# Shaping a nanobody around a loop proline of UbiE

A proline sits in a surface loop of the target, the ubiquinone/menaquinone biosynthesis C-methylase UbiE from Thermomonosporaceae, with an arginine and an aspartate nearby. The binder is a 116-residue nanobody. Nothing here is measured in a lab: structures and outcomes alike are computed.

Target sequence: MTAKATYTHGHHESVLSAHQWRTVENSAAYLIEHLRPGLSVLDVGCGPGTITAGFAGRVAPGRVVAADSAEAVLEEARRNTASLDNVEVAVADVHALDFADGAFDIVHAHQVLQHIGDPVHALREMRRVTRPGGLVAVREADFGTMIWYPEPPGMDAWLPVYYRVARGNGGEPDAGRRLVSWARAAGFTDVTASASAWCYATPEEREWWSESWGGRLIRSSVADHAVAGGHATREELQRIYEAWKEWAAAEDGWYSVTHGEIIARV

Starting nanobody: QVQLQESGGGLVQAGGSLRLSCVASGRISDDDFMVWFRQAPGKERKFVAAIKRTKTYYAESVKGRFTISRDNAKNTVHLQMNSLKPEDTAVYYCHSYKLSSVVDYWGKGTQVTVSS

In silico complex, binder last:
Amino acid sequence: MTAKATYTHGHHESVLSAHQWRTVENSAAYLIEHLRPGLSVLDVGCGPGTITAGFAGRVAPGRVVAADSAEAVLEEARRNTASLDNVEVAVADVHALDFADGAFDIVHAHQVLQHIGDPVHALREMRRVTRPGGLVAVREADFGTMIWYPEPPGMDAWLPVYYRVARGNGGEPDAGRRLVSWARAAGFTDVTASASAWCYATPEEREWWSESWGGRLIRSSVADHAVAGGHATREELQRIYEAWKEWAAAEDGWYSVTHGEIIARV
Amino acid sequence: QVQLQESGGGLVQAGGSLRLSCVASGRISDDDFMVWFRQAPGKERKFVAAIKRTKTYYAESVKGRFTISRDNAKNTVHLQMNSLKPEDTAVYYCHSYKLSSVVDYWGKGTQVTVSS
Repeated sequence: MTAKATYTHGHHESVLSAHQWRTVENSAAYLIEHLRPGLSVLDVGCGPGTITAGFAGRVAPGRVVAADSAEAVLEEARRNTASLDNVEVAVADVHALDFADGAFDIVHAHQVLQHIGDPVHALREMRRVTRPGGLVAVREADFGTMIWYPEPPGMDAWLPVYYRVARGNGGEPDAGRRLVSWARAAGFTDVTASASAWCYATPEEREWWSESWGGRLIRSSVADHAVAGGHATREELQRIYEAWKEWAAAEDGWYSVTHGEIIARV
Repeated sequence: QVQLQESGGGLVQAGGSLRLSCVASGRISDDDFMVWFRQAPGKERKFVAAIKRTKTYYAESVKGRFTISRDNAKNTVHLQMNSLKPEDTAVYYCHSYKLSSVVDYWGKGTQVTVSS
């Protein structure tokens, strides 16, 4: 992975938890030039806080607030940021942020808007809590850009299943391509767009990625929703998983997903 | 509620020194960040120095010349500014935030002018 080239010892990284894969360098590179000492940052939907920790080091002594709606996820974020002097962890709902107007220099979200039913309203809230002249920075996956090689028979069926489940739950798997449109609907007029990709090619990366998606299709609530919704049978999901395992085992396996990125100035 | 009051600004010749003070009217814990920012005319506000407990932070442009310190008994933070340069001319603001809440406080600023 070019964005994960910092894991030159990838075997060790793949044994650790999934949150070590997401860093400022591989998930927020488009924002790095804007991160300066003393700036305040809100990281919305911070998850386990691994990107948050990278912001904290770059803006120290500026305040960083790591916010997520899920209390259980925030316990992990607290552990991962406990040694950082400038990080606060908070419960927050992106549809109704409990912060003052203009409270932050930068408001960031990574893979948040793709999961919610009203991303434009969320962007309005992010805009509200950002200082005039400050930045809203968002990066979202675009599942329609996913490509891989080799192509084991049956692997391609995983995307139609995921699309049906995700959209049935109110999410948008193709969020990356929509970010500019959503930002304009939210009232932004100064929007800079870019794109970058995650790539999975090493044996450790392929194994991790295949369990993240192939394994999800047989062992998670995604599987239950897919079957209950009539989108796949358990037998079809198992065949898709076997195709993922075949891809992961291929010495020449390669997988890419592009993300859309915006920096919107308030 | 906390109110911050800066003092100690003034006119000084290049190479001179000033000592700024920021007095808080409410309780300020050792765990709170106390931060100095400065803003030159027509420019954005920039970070200068900060302190939390015993750990200090400095902008590269002032490192080695400025020293931040805290007097908890007097609820005061100081910025000792040595070897002043004309480019240090700005309004200096005191700022405080607590990590246990999202509330922050700003002083009204004190002018520092360094003549060549």

Numbering runs sequentially along each chain and follows no antibody scheme. The proline is the target's Pro61. All substitutions are in the binder, and each variant is made from and compared with the best design so far, called the template.

## Phe33 to Tyr and Val102 to Asp

Phe33 in CDR1 rests against the target's Pro61, Asp85 and Asn86. Val102 in CDR3 hydrogen-bonds through its backbone to the target's Arg63 and touches the target's Phe99. Do these substitutions weaken the predicted interaction?

Result: Yes, it is predicted to weaken greatly. No reliable pose emerges. Both changes bring polar groups to nonpolar contacts, and either could be responsible.

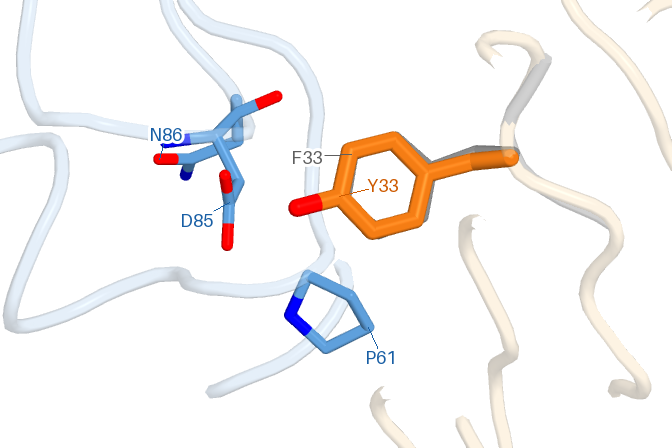
Phe33 to Tyr, overlaid on the template's pose, with the old side chain gray, the new one orange and the target's Pro61, Asp85 and Asn86 blue. Throughout, dashed lines are the polar contacts of just the one model drawn; some don't hold up in repeat predictions, and the text doesn't count them.

## Ala50 to Phe and Ser100 to Asp

Ala50 in CDR2 lies against the target's Pro61, while Ser100 in CDR3 only grazes its Glu88. Does this pair compromise predicted binding relative to the template?

Result: Yes, the prediction is far worse. The binder cannot be placed with confidence. Phenylalanine may crowd the proline, or aspartate may repel Glu88.

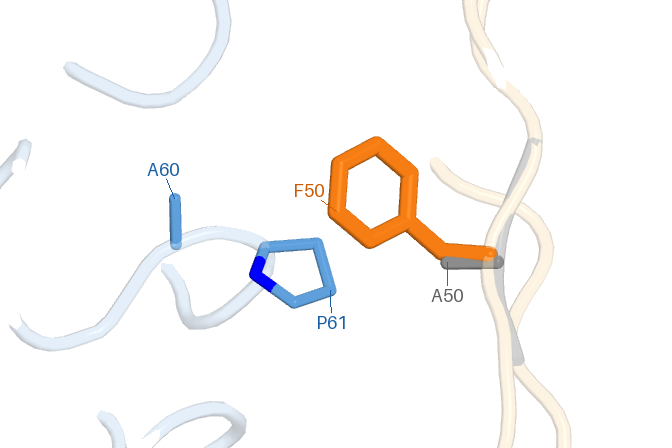
Ala50 to Phe, overlaid on the template's pose, beside the target's Ala60 and Pro61.

## Lys98 to Leu

Lys98 in CDR3 just brushes the target's Arg63 and Glu88. How would you characterise the impact of leucine on the modelled bound state?

Result: The modelled state is essentially unaltered, and the template stays. Leu98 makes a backbone hydrogen bond to Arg63, with no evident benefit. The lysine's charge seems dispensable.

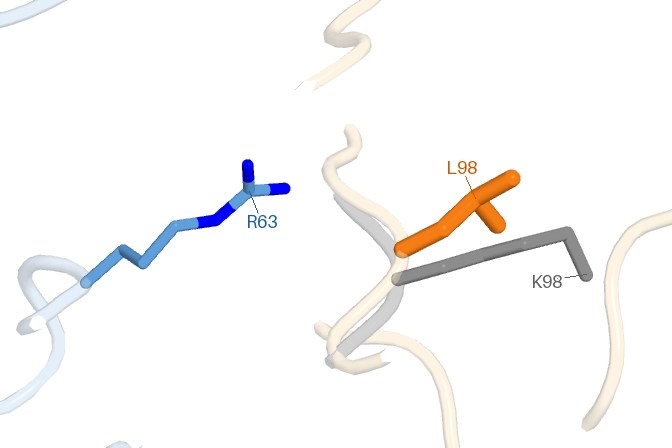
Lys98 to Leu, with the target's Arg63.

## Tyr57 to Asp

Tyr57 in CDR2 leans on the target's Pro61 and hydrogen-bonds to its Asp85. Does aspartate here weaken the predicted interaction?

Result: Yes, it is predicted to be much weaker. The pose becomes uncertain. Aspartate probably costs twice, removing a ring from the proline and bringing negative charge near Asp85.

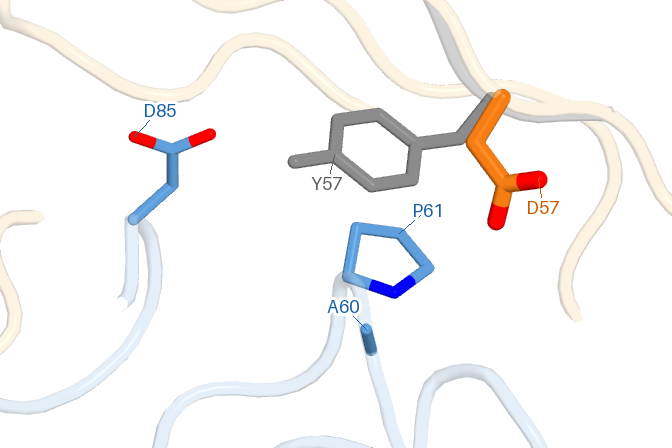
Tyr57 to Asp, overlaid on the template's pose, near the target's Ala60, Pro61 and Asp85.

## Lys55 to Asn

Lys55 in CDR2 forms a salt bridge with the target's Asp85. Does asparagine compromise predicted binding?

Result: Yes, the prediction is worse. Asn55 hydrogen-bonds to Asp85, but a neutral amide probably cannot replace the attraction between opposite charges.

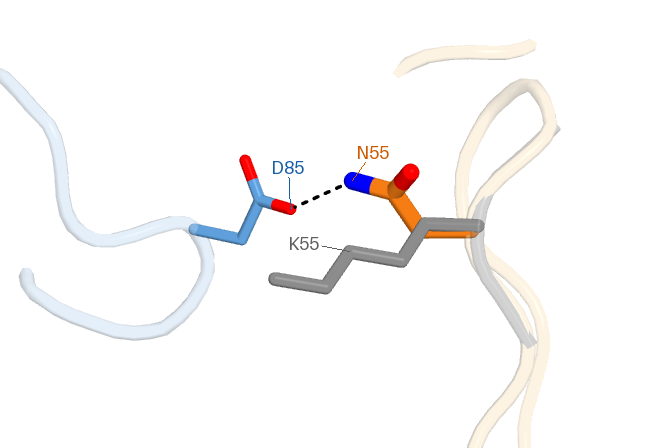
Lys55 to Asn, with the target's Asp85.

## Tyr97 to Asn and Ser100 to Gly

Tyr97 in CDR3 lies along the target's Arg63 and hydrogen-bonds to the backbone of Pro61 and Arg63. Ser100 has only a glancing contact with Glu88. What happens to the modelled bound state?

Result: The modelled state is strongly destabilised. No dependable pose remains. Asparagine is likely too short to reproduce the tyrosine's contacts, although glycine's share is not isolated.

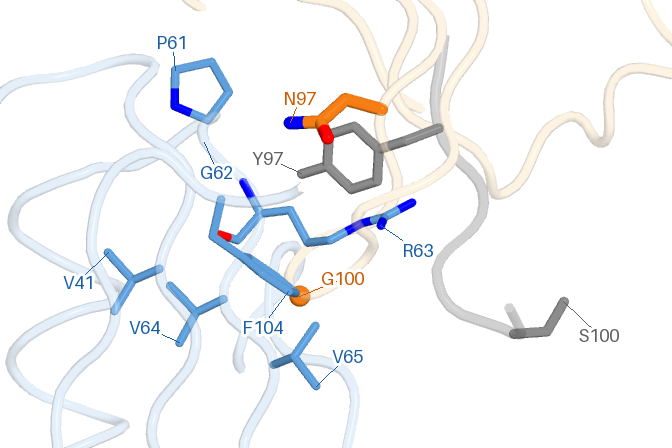
Tyr97 to Asn and Ser100 to Gly, overlaid on the template's pose, with target residues including Pro61, Gly62 and Arg63.

## Lys98 to Ser

Lys98 is still at the fringe of the interface, skimming the target's Arg63 and Glu88. Does serine weaken the predicted interaction?

Result: No, the interaction is predicted to tighten, and this variant becomes the template. Ser98 skims the same residues, so the contacts do not explain the gain.

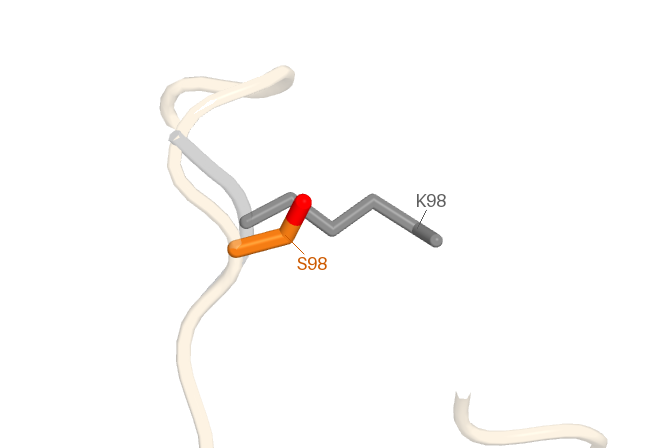
Lys98 to Ser, with no target residue near enough to be drawn.

## Tyr97 to Trp and Ser101 to Phe

Tyr97 now hydrogen-bonds to the backbone of the target's Pro61 and rests on Arg63. Ser101, also in CDR3, makes a backbone hydrogen bond to Arg63. Do these substitutions compromise predicted binding?

Result: Yes, the prediction is far worse. The placement is unreliable. Tryptophan lacks the tyrosine's hydroxyl, and either larger side chain might fit poorly around Arg63.

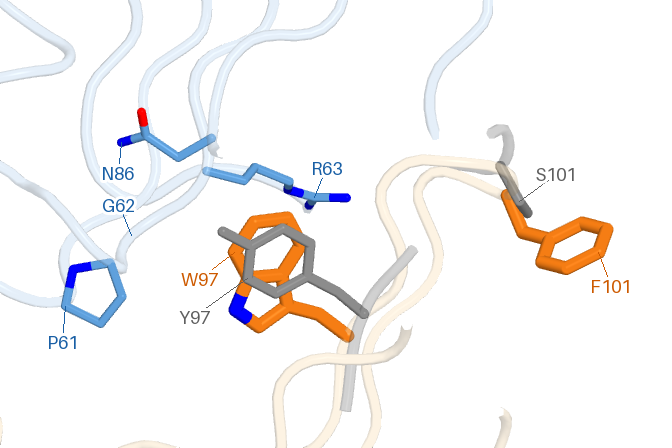
Tyr97 to Trp and Ser101 to Phe, near the target's Pro61, Gly62, Arg63 and Asn86.

## Tyr57 to Phe and Val102 to Phe

Tyr57 contacts the target's Pro61 and hydrogen-bonds to Asp85. Val102 has its backbone bond to Arg63 and touches the target's Phe99. How do these phenylalanines affect the modelled bound state?

Result: The modelled state is destabilised. Phe57 keeps the proline contact but loses the bond to Asp85. Phe102 reaches the target's Val65, Glu88, Ala90 and Phe99 but gives up the bond to Arg63. Broader packing apparently fails to repay the lost hydrogen bonds, though neither substitution is tested alone.

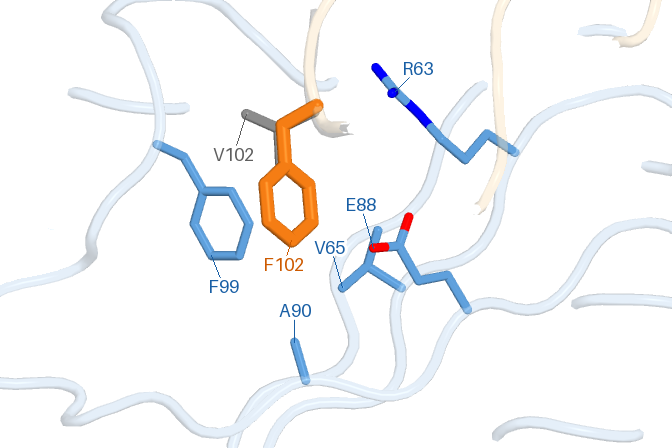
Val102 to Phe, among the target's Arg63, Val65, Glu88, Ala90 and Phe99.

## Ser100 to Gly and Ser101 to Arg

In this template Ser100 has no consistent contact with the target, and Ser101 bonds through its backbone to the target's Arg63. Does this pair weaken the predicted interaction?

Result: No, it is predicted to tighten greatly, and the variant becomes the template. Gly100 gains a backbone hydrogen bond to the target's Glu88, and Arg101 keeps the one to Arg63. The binder's unchanged Asp104 also gains a salt bridge with Arg63. Glycine's flexibility may let CDR3 settle closer, but the credit belongs to the pair.

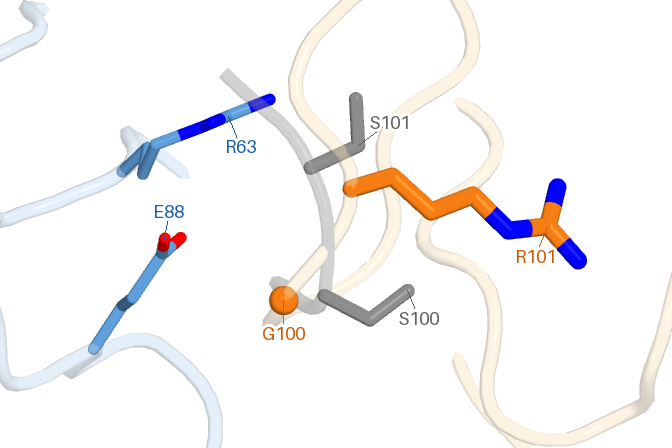
Ser100 to Gly and Ser101 to Arg, with the target's Arg63 and Glu88.

## Tyr97 to Arg and Leu99 to Val

Tyr97 bonds to the backbone of the target's Pro61 and lies over Gly62 and Arg63. The binder's Leu99, in CDR3, nestles against the target's Asn86 and Val87. Do these substitutions compromise predicted binding?

Result: Yes, the prediction is far worse. No trustworthy pose is found. The new arginine may repel Arg63, and valine may fall short of the surface leucine covers.

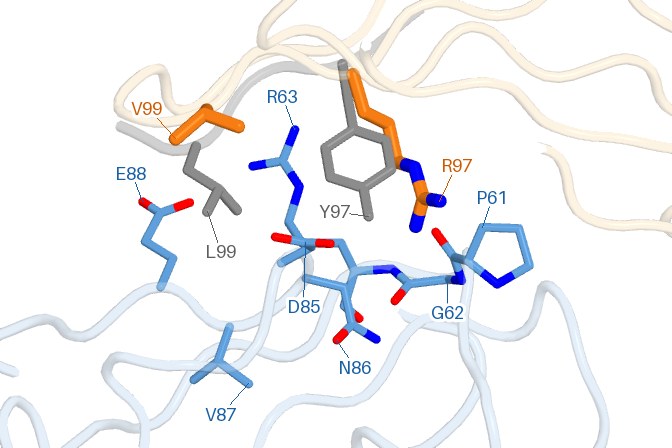
Tyr97 to Arg and Leu99 to Val, overlaid on the template's pose, with target residues including Pro61, Arg63, Asn86 and Val87.

## Lys52 to His and Leu99 to Glu

Lys52 in CDR2 lies against the target's Asp85 and hydrogen-bonds to its backbone. Leu99 covers Asn86 and Val87. What is the impact on the modelled bound state?

Result: The modelled state is strongly destabilised. Its geometry is left unresolved. Histidine is shorter and mostly neutral, while glutamate puts negative charge near the target's Asp85 and Glu88. Either could suit this acidic stretch poorly.

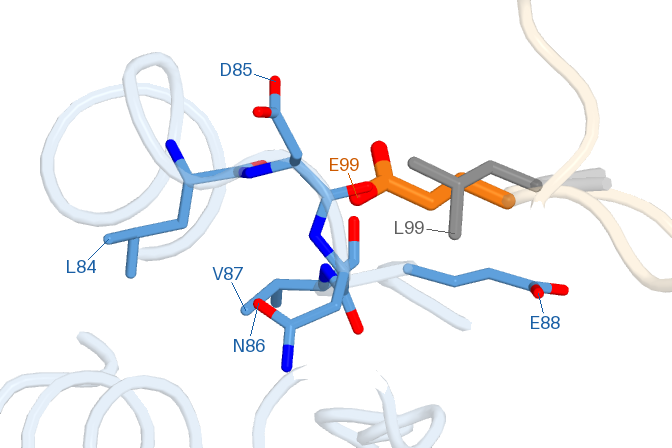
Leu99 to Glu, overlaid on the template's pose, beside the target's Leu84 through Glu88.

## Leu99 to Ser

Here Leu99, which contacts the target's Asn86 and Val87, changes alone. Does serine weaken the predicted interaction?

Result: Yes, it is predicted to weaken greatly. Ser99 loses both contacts and merely brushes Glu88. The position seems to need leucine's nonpolar reach, which also fits the variants carrying valine and glutamate.

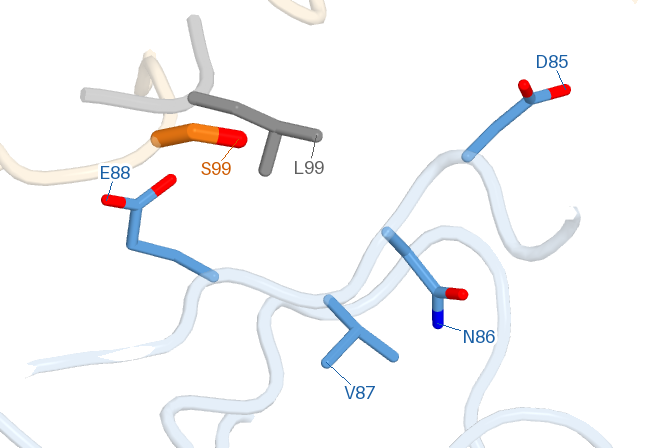
Leu99 to Ser, beside the target's Asp85, Asn86, Val87 and Glu88.

## Tyr57 to Phe and Ser98 to Asp

Tyr57 now rests on the target's Ala60 and Pro61, and Ser98 lightly touches Arg63. Does this pair compromise predicted binding?

Result: Yes, the prediction is far worse. No pose is well supported. Both variants with Phe57 fare poorly, but each carries another substitution. Tyr57 has no bond to Asp85 to lose here, and the contacts leave the drop unexplained.

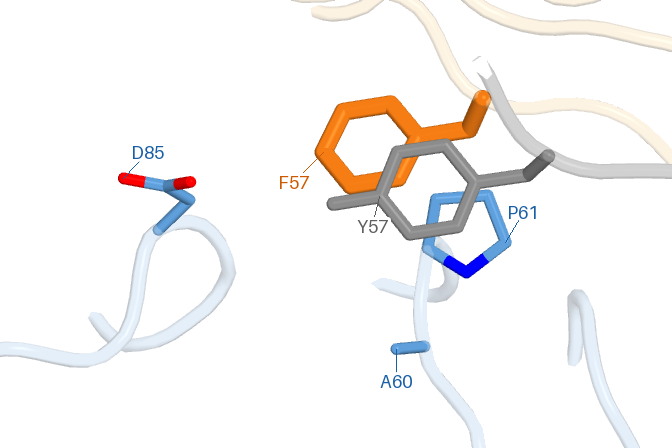
Tyr57 to Phe, near the target's Ala60, Pro61 and Asp85.

## What this target wants from a binder

The best design carries Lys98 to Ser, Ser100 to Gly and Ser101 to Arg. It is predicted to be far better than the start, with a confidently modelled interface.

Final nanobody: QVQLQESGGGLVQAGGSLRLSCVASGRISDDDFMVWFRQAPGKERKFVAAIKRTKTYYAESVKGRFTISRDNAKNTVHLQMNSLKPEDTAVYYCHSYSLGRVVDYWGKGTQVTVSS

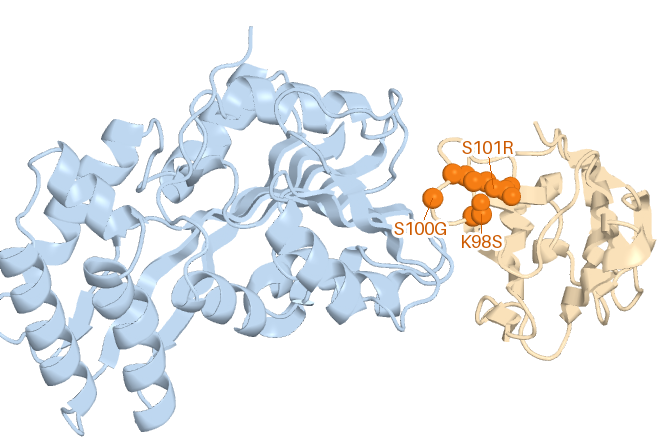
The whole final complex, with the target pale blue, the binder pale orange and side chains that differ from the start as orange spheres.

The predictions favor surrounding the target's Pro61 with the binder's aromatic Phe33, Phe47 and Tyr57 and the small Ala50. Tyr97 adds a ring over the target's Gly62 and Arg63 and a hydrogen bond to the proline's backbone. Every variant replacing it fares far worse, though always with a second substitution.

Near the target's Asp85 they favor lysine at binder positions 52 and 55, although the Lys55 salt bridge is not among the final contacts. Against the target's Asn86 and Val87 they favor leucine at 99.

Elsewhere in CDR3 they favor serine at 98, and Gly100 together with Arg101, whose backbones bond to the target's Glu88 and Arg63 respectively. The binder's Asp104 pairs with Arg63, and its framework Glu44 with the target's Arg131.

The clearest things to avoid, because they are tested singly, are aspartate at 57, serine at 99 and asparagine at 55. Paired substitutions also suggest caution with extra bulk around Pro61 and new negative charge near Asp85 and Glu88.